# Changing a minibinder against a Treponema PsbP domain protein

The target is a PsbP C-terminal domain-containing protein from Treponema.

Target sequence: MKRFLSILFFAFIFMTYLSAQDYYTDDFKDFTFEMPDGWETTNYPGLKYKIICGDSVKGYNQNMIFISEEISASIDEVVEEYITGKEDTAGLISGSKIISHGKFENNYNIESRKLIMEVSDEKNILKQYFYLFRHNNILYICAATLPDDTNAEIVEMLDASMKTFQIFNKKEEE

Starting binder: MSEKIKELMKEFQELIKKAKEKGNKGKMSLTFITYRGNIVAPADPEDIEELSKFFQKMEEVME

Predicted complex (target, then binder):
């Protein structure tokens, strides 16, 4: 009886490992990347892309969100708009502070930038890690939001994940 | 700035106010992001559906 139970447990772990733990996939097949270890997808109505969440840290649910939009601006022009903190959009740009920005080395030679911002709301002091990817006039933004004192190992894990970011150019028929 | 965006920002502030009145704990944040900037609001998982619908309206106006 115990030997039979051990076999079932092993097969269950093997199936779980094979099914989804390695890669992010969305319904539109716009992009993929290796999931940060231990992070899971969450689907919310009204969002185009699934959110991914890590462990709760100090009561905060670490997460990454994704957007894409067509742009004519260069990736450097996008970064400049974040740096200047323009308020022309009725305060849509929050009181975020840029900590750093620069080129990001992606494994697929996608034009990439990384920004680190400090943001606060009335309840949290947070860091946002923006990974920007530009391909065929589409800007992809992957934004991780973490507590401001998050362990560097988690940030390294996010960097490793985003280095594997790969764009599927299925909407570029025009 | 268009007047439509100003109206949406008032609506956004009211949604945040309502979430605070319900006892929002800020277990996560809803972030609305474009290449022009971002908005970060404290949220709990149960607030995200309503807030995401609002950000979808905002995205349509900003395009």
């Amino acid at each position: 009886m115990k030997r039979f139970l051990s076999i079932l447990f092993f097969a269950f772990i093997f199936m779980t490992y094979l099914s989804a733990q390695d890669y992010y996939t969305d319904d539109f097949k716009d992009f993929t990347f290796e999931m940060p270890d231990g992070w899971e997808t969450t689907n919310y109505p009204g969002l185009k892309y699934k959110i991914i969440c890590g462990d709760s840290v100090k009561g905060y649910n670490q997460n990454m969100i994704f957007i894409s939009e067509e742009i004519s601006a260069s990736i450097d022009e996008v970064v400049e708009e974040y740096i200047t903190g323009k308020e022309d959009t009725a305060g849509l740009i929050s009181g975020s502070k840029i900590i750093s920005h620069g080129k990001f080395e992606n494994n697929y030679n996608i034009e990439s930038r990384k920004l680190i911002m400090e943001v606060s709301d009335e309840k949290n002091i947070l860091k946002q890690y923006f990974y920007l990817f530009r391909h065929n006039n589409i800007l992809y933004i992957c934004a991780a939001t973490l507590p401001d004192d998050t362990n560097a190992e988690i940030v390294e894990m996010l960097d490793a994940s985003m280095k594997t970011f790969q764009i599927f150019n299925k909407k570029e028929e025009e | 700035m268009s007047e439509k965006i100003k109206e949406l920002m008032k609506e956004f502030q009211e949604l945040i106010k309502k979430a605070k009145e319900k006892g929002n704990k800020g277990k996560m944040s809803l972030t609305f992001i474009t290449y022009r900037g971002n908005i970060v609001a404290p949220a709990d998982p149960e607030d995200i559906e309503e807030l995401s619908k609002f950000f979808q309206k905002m995205e349509e106006v900003m395009e």

All structures and outcomes here are computed predictions, and none has been measured in an experiment.

## Tyr35His, Asn38Phe and Glu59Arg

Problem: The binder's loop residue Tyr35 rests on target Ile71 and Val78. Its strand residue Asn38 hydrogen-bonds to target Gln128 and touches Phe130, while its helical Glu59 has no steady partner. With these three changes, is tighter binding predicted?

Solution: Yes, and this design becomes the baseline. His35 keeps tyrosine's contacts and adds hydrogen bonds to target Glu69. Phe38 meets target Tyr82, Met117 and Phe130, and Arg59 only grazes the surface. An aromatic ring plausibly suits that greasy patch, but the pose also shifts, and no single change can take the credit.

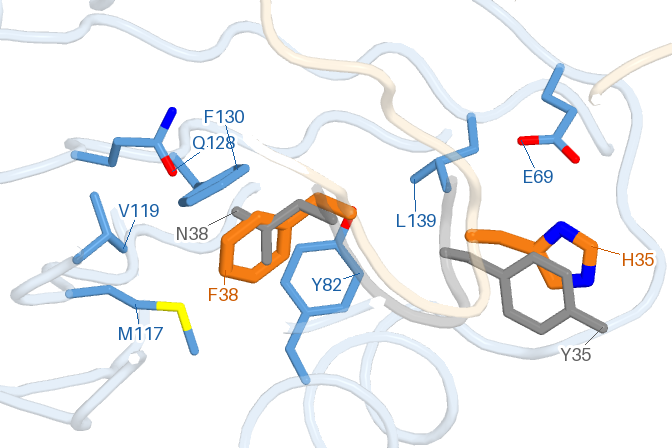
Asn38Phe and Tyr35His, with old side chains gray, new ones orange, and target residues including Glu69, Tyr82 and Phe130 blue. Each close-up shows one of several predicted models, with close polar atoms joined by dashes; the text follows the consensus of the predictions, so the two can differ.

## Val40Ile and Ile48Val

Problem: Val40, on the binder's second strand, touches target Gln128, and Ile48, on its second helix, touches target Tyr44. How do these changes affect binding strength?

Solution: Predicted strength is about the same, so the baseline stays. Ile40 meets target Ile93 instead, and Val48 still reaches Tyr44. Both sites seem to tolerate a small difference in size.

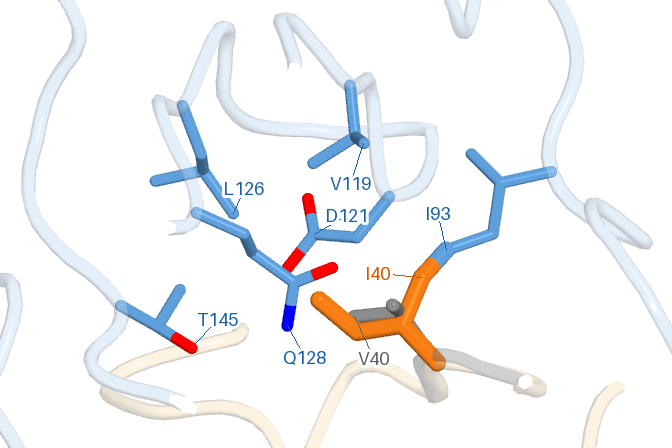
Val40Ile near target Ile93, Val119 and Gln128.

## His35Asn, Arg36Tyr and Val40Thr

Problem: Binder His35 bonds to target Glu69, its loop neighbor Arg36 brushes target Glu81 and Tyr82, and Val40 touches target Gln128. Do these changes leave binding intact?

Solution: No, predicted binding is severely impaired. No reliable pose emerges, so new contacts cannot be read. Losing histidine's combination of packing and hydrogen bonding is one possible cause.

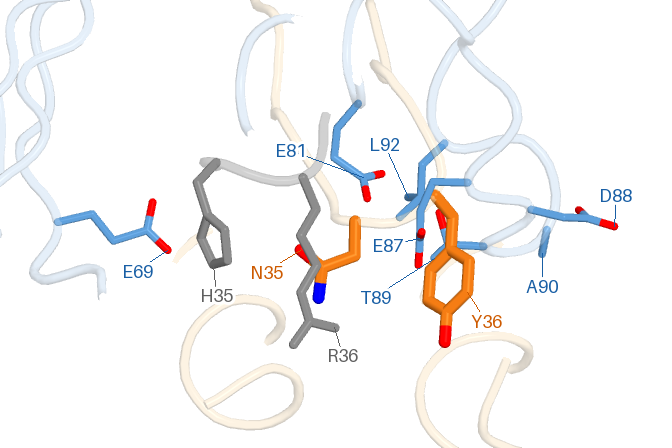
His35Asn and Arg36Tyr, laid onto the baseline pose, near target Glu69, Glu81 and Thr89.

## Gly26Gln, Lys27Gln and Gln56Glu

Problem: The binder's loop residues Gly26 and Lys27 bond through their backbones to target Asn124 and Asn61, respectively. Its helical Gln56 has no steady partner. Does this design stick better?

Solution: No, modelled binding stays roughly where it was, and the baseline stands. Gln26 trades its bond for contact with target Lys123, and Glu56 forms a salt bridge with target Lys48. Gln27 keeps its bond, presumably because only backbone atoms are involved.

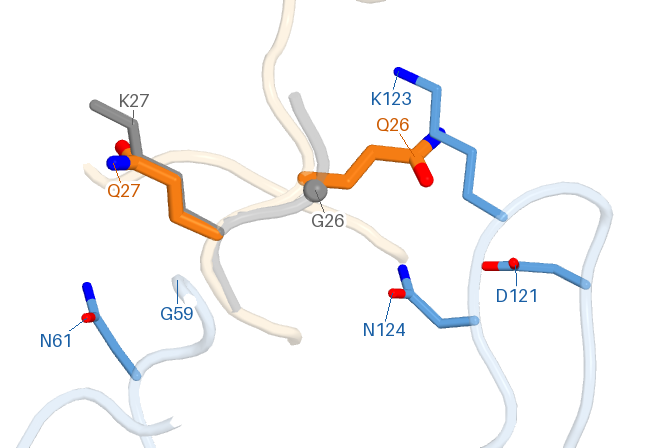
Lys27Gln and Gly26Gln near target Asn61, Lys123 and Asn124.

## Ser29Arg and Arg36Leu

Problem: Ser29, on the binder's first strand, hydrogen-bonds to target Tyr60, while Arg36 skims target Glu81 and Tyr82. Does this design bind more tightly than the baseline?

Solution: No, binding is predicted to be much weaker, with no dependable placement. Arginine may be too long for serine's site, though the loop change could also be responsible.

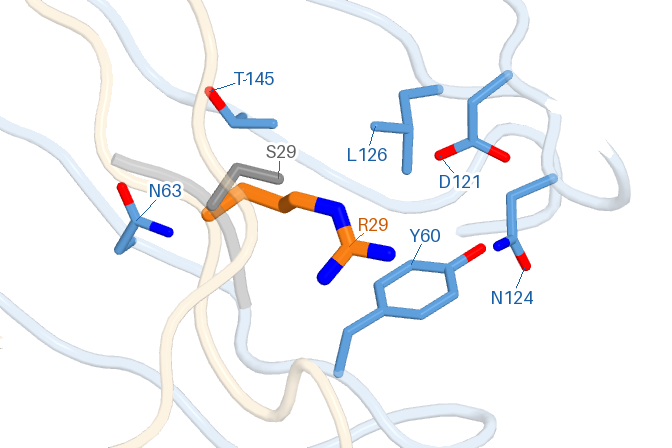
Ser29Arg near target Tyr60, Asn63 and Leu126.

## Met28Ser, Arg36Gly and Val40Leu

Problem: The binder's loop residue Met28 lies against target Ile51 and Asn63, Arg36 makes only glancing contact, and Val40 meets target Gln128. What happens to binding strength?

Solution: Computed strength falls sharply, and the pose is too uncertain for contacts to explain why. All three designs replacing Arg36 so far fare badly, hinting that it supports the loop's shape.

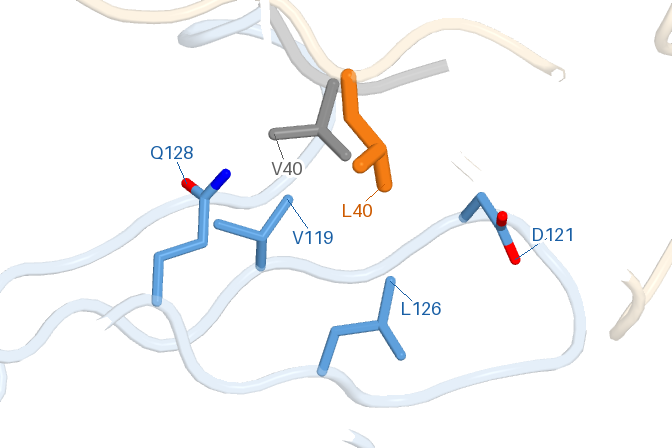
Val40Leu near target Val119, Leu126 and Gln128.

## Met28Gly and Gln56Glu

Problem: Binder Met28 still touches target Ile51 and Asn63, and Gln56 lacks a steady partner. Does binding survive these changes?

Solution: Yes, it is predicted to improve, and both changes enter the baseline. Gly28 hardly touches the target, and Glu56 has no lasting contact. However, binder Lys27 gains another backbone bond to target Asn61, Ser29 moves its backbone bond from target Tyr60 to Asn63, and Phe32 reaches target Leu92. Glycine may let its neighbors settle, although its effect is not isolated.

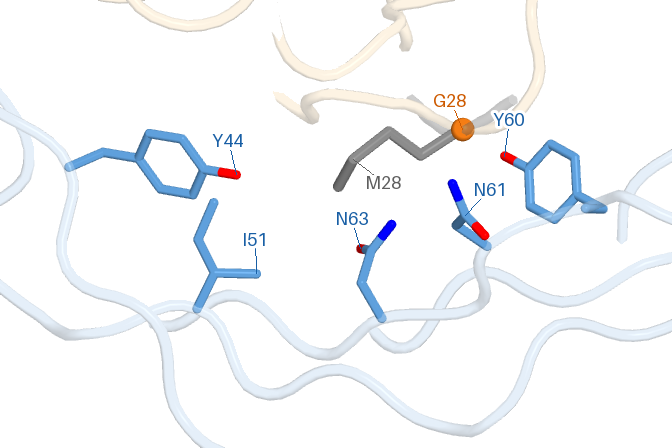
Met28Gly near target Ile51, Tyr60, Asn61 and Asn63.

## Gln13Lys and Lys22Arg

Problem: Gln13 and Lys22, on the binder's first helix, make no steady target contact. Does changing them help it stick?

Solution: No, expected binding is about level, and neither change is kept. The new side chains also find no partner, which probably explains the indifference, although the recently gained contacts with target Asn63 and Leu92 lapse.

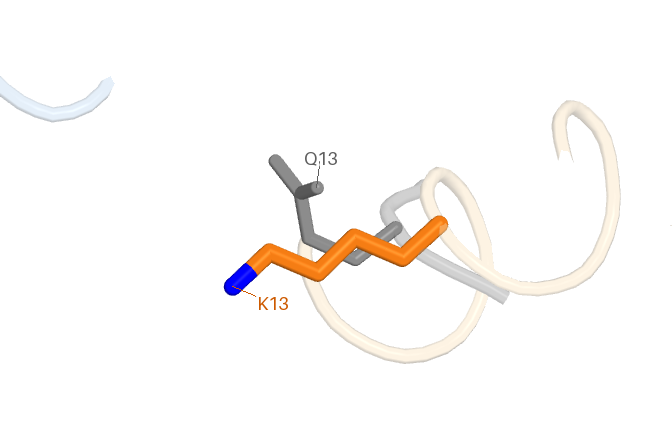
Gln13Lys, with no target residue close enough to draw.

## Lys20Gly and Val40Thr

Problem: Lys20, on the binder's first helix, forms a salt bridge with target Glu122, and Val40 now rests on target Val119. Is binding tighter after these changes?

Solution: No, predicted binding is essentially unchanged, and the baseline holds. Gly20 loses the bridge, Thr40 hydrogen-bonds to target Gln128, and binder Pro42 meets target Asp121 and Lys123. The bridge may be dispensable, or the gains may offset its loss.

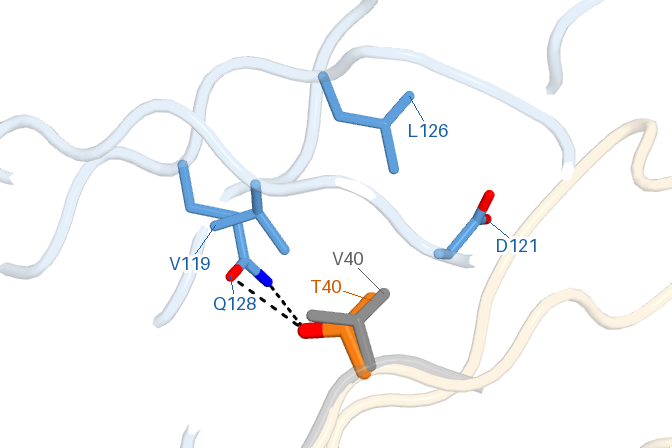
Val40Thr near target Val119, Asp121 and Gln128.

## Ile33Val and Met62Gln

Problem: Ile33, on the binder's first strand, nestles among target Ile65, Ile67, Ile141 and Ala143. Met62, on its second helix, touches target Leu92. How does binding strength respond?

Solution: Modelled strength decreases. Val33 no longer reaches Ala143, Gln62 loses Leu92, and binder Ser52 loses its hydrogen bond to target Pro45. Reduced hydrophobic packing at either changed site is a likely cause.

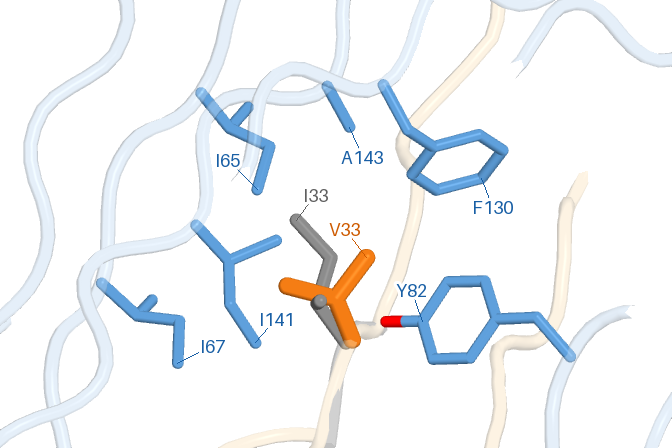
Ile33Val near target Ile65, Ile67, Ile141 and Ala143.

## Met1Leu and Ser29Gln

Problem: The binder's terminal Met1 touches target Ala90, and Ser29 hydrogen-bonds to target Tyr60 and Asn63. Is binding preserved in this design?

Solution: No, predicted binding suffers badly, and no pose is trustworthy. This second setback with a long side chain at position 29 suggests limited room, although Met1Leu cannot be excluded.

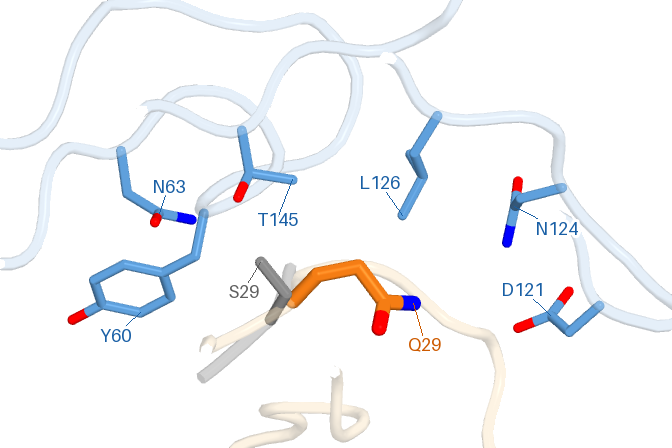
Ser29Gln near target Tyr60, Asn63 and Thr145.

## Gly28Gln, Phe38Asn and Glu56Gln

Problem: Binder Gly28 grazes target Tyr60 and Asn61, and Glu56 has no steady partner. Binder Phe38 lies against target Tyr82, Met117, Val119, Gln128 and Phe130. Do these changes improve the grip?

Solution: No, they make computed binding far worse. Asn38 bonds to Gln128 but retains packing only with Phe130. Gln28 touches Asn61, Gln56 brushes target Gly46, and the backbone bonds gained alongside Gly28 disappear. Both the missing ring and a less flexible loop plausibly contribute.

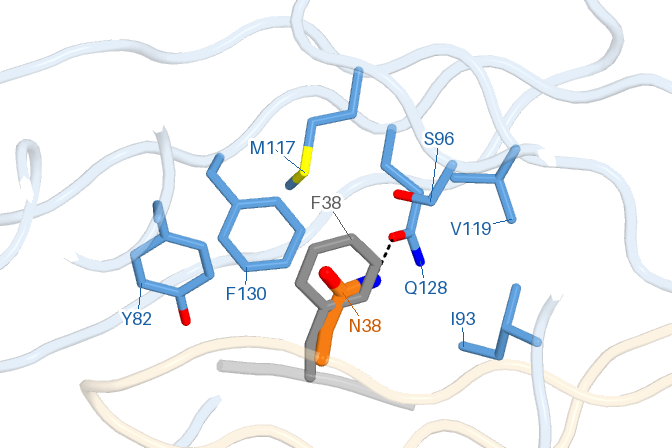
Phe38Asn near target Tyr82, Met117, Gln128 and Phe130.

## Val40Thr and Met62Leu

Problem: Binder Val40 contacts target Val119, and Met62 contacts target Leu92. Does this design bind more tightly?

Solution: No, predicted binding is much the same, so the baseline remains. Thr40 again bonds to target Gln128, while Leu62 has no steady contact. The contact from position 62 therefore looks expendable, which points toward Ile33Val in the earlier decline.

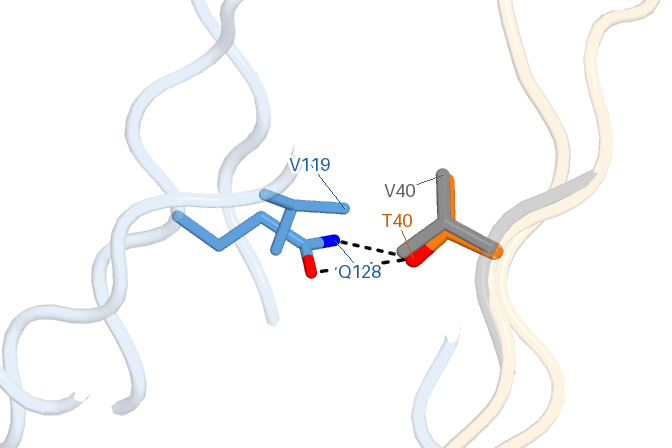
Val40Thr beside target Val119 and Gln128.

## Ser29Thr and Val40Arg

Problem: Binder Ser29 bonds to target Tyr60 and Asn63, and Val40 sits on target Val119. What is the impact of these changes on binding strength?

Solution: Expected strength drops steeply, leaving no convincing pose. Threonine keeps a hydroxyl, but its extra methyl may crowd the site. Alternatively, a long, charged arginine may not suit the surface around Val119.

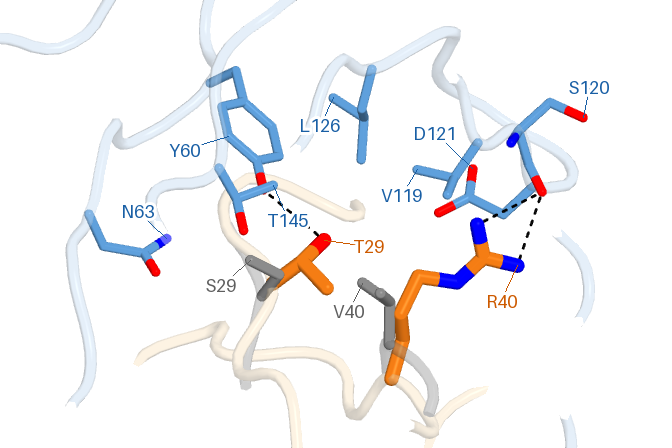
Ser29Thr and Val40Arg near target Tyr60, Asn63 and Val119.

## Lys27Arg, Arg36Lys and Phe38Pro

Problem: Binder Lys27 makes backbone bonds with target Asn61, Arg36 skims target Glu81, Tyr82 and Thr89, and Phe38 covers the patch around target Met117. Does binding withstand these changes?

Solution: No, modelled binding is greatly impaired, and the binder's placement is unresolved. Proline removes the aromatic ring and a backbone hydrogen-bond donor, so it may disrupt the strand. Yet Arg36 is replaced again, leaving the cause ambiguous.

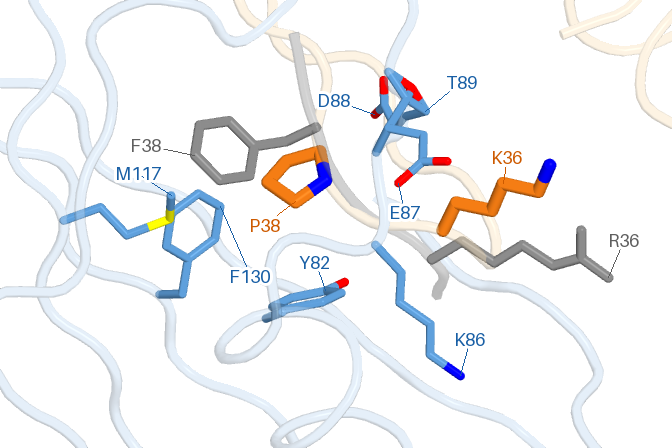
Phe38Pro and Arg36Lys near target Tyr82, Thr89 and Phe130.

## Phe12Leu and Ala19Gln

Problem: Phe12 and Ala19, on the binder's first helix, have no steady target partners. Do these changes make it stick better?

Solution: Yes, predicted binding improves, and both join the baseline. Neither new residue holds a target contact, and binder Met62 loses target Leu92, so contacts do not explain the gain. An adjustment within the binder's own fold is possible.

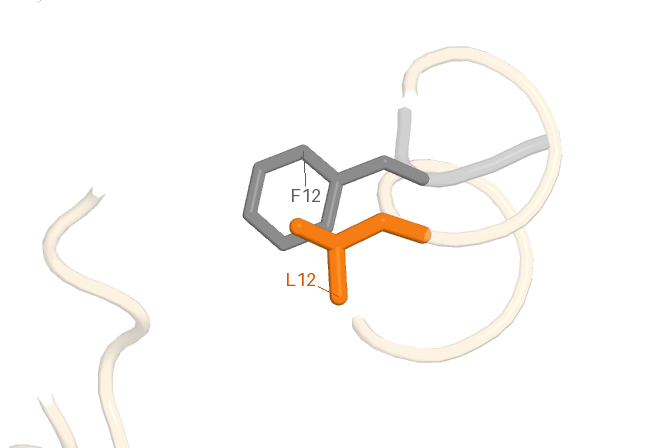
Phe12Leu, with no target residue near enough to show.

## Ser2Tyr, Lys20His and Thr34Tyr

Problem: On the binder's first helix, Ser2 has no steady partner and Lys20 pairs with target Glu122. Its strand residue Thr34 makes a backbone bond to target Tyr82. Is this design a tighter binder?

Solution: No, computed binding is far weaker, without a credible pose. Since losing Lys20 is tolerated in an earlier design, suspicion falls on the bulky tyrosines, particularly at interfacial position 34.

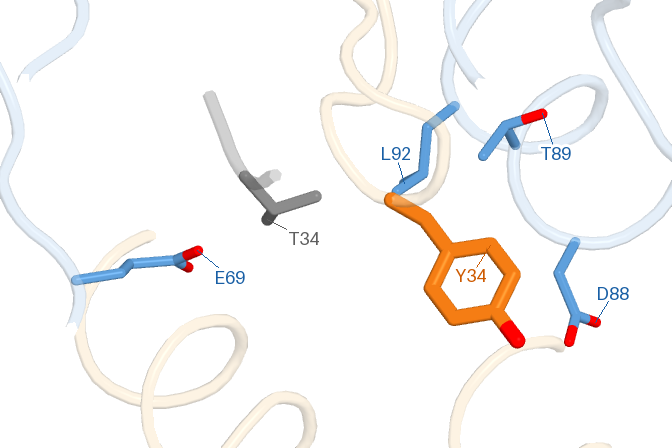
Thr34Tyr, laid onto the baseline pose, near target Asp88, Thr89 and Leu92.

## Lys6Ser, Gly26Trp and Lys53Met

Problem: In the binder's helices, Lys6 has no steady partner and Lys53 touches target Pro45. Its Gly26 makes a backbone bond to target Asn124. What do these changes do to binding strength?

Solution: Predicted strength decreases. Trp26 keeps the bond, adds another to target Asp121, and lies against target Tyr60, Asn124 and Leu126. Met53 retains Pro45, and Ser6 finds no partner. These richer contacts do not explain the decline; loop strain or the loss of two positive charges might.

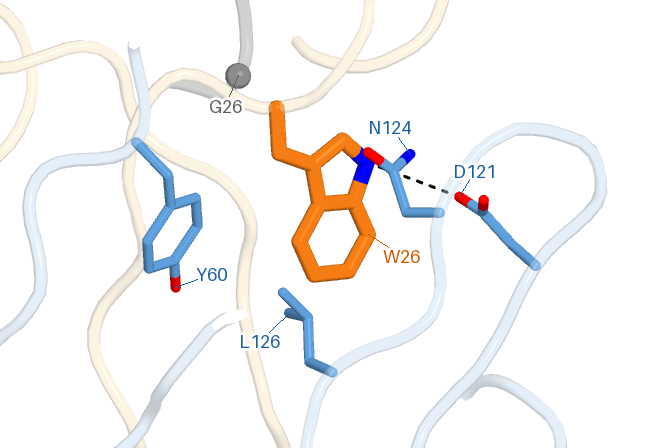
Gly26Trp near target Tyr60, Asp121, Asn124 and Leu126.

## What this target wants from a binder

The best design carries Phe12Leu, Ala19Gln, Met28Gly, Tyr35His, Asn38Phe, Gln56Glu and Glu59Arg. It is predicted to bind far better than the start, with a confidently modelled interface.

Final binder: MSEKIKELMKELQELIKKQKEKGNKGKGSLTFITHRGFIVAPADPEDIEELSKFFEKMREVME

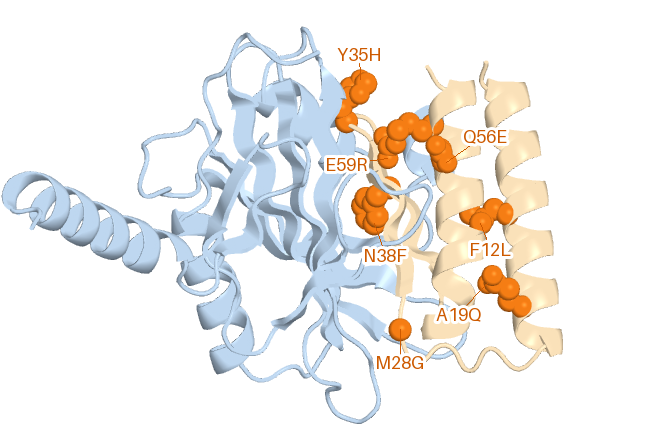
The final complex, with the target pale blue, the binder pale orange and side chains that differ from the start as orange spheres.

The predictions favor hydrophobic side chains against the target's strands: binder Ile33 reaching target Ile65, Ile67, Ile141 and Ala143, and aromatic Phe38 covering target Met117, Val119 and Phe130 beside helical Tyr82.

Around this center, they favor well-fitted polar contacts. The binder's small Ser29 bonds to target Tyr60 and Asn63, its glycine-rich loop at positions 26 to 28 offers backbone bonds to target Asn124 and Asn61, and its His35 and Arg59 engage target Glu69. Binder position 40 accepts valine, isoleucine or threonine, all branched near the backbone.

The predictions argue against enlarging binder Ser29, Thr34 or Gly28, shortening Ile33, or replacing Phe38 or Arg36, though each warning rests on combined changes. Extra contacts alone do not ensure better predicted binding, and residues with little target contact can still matter.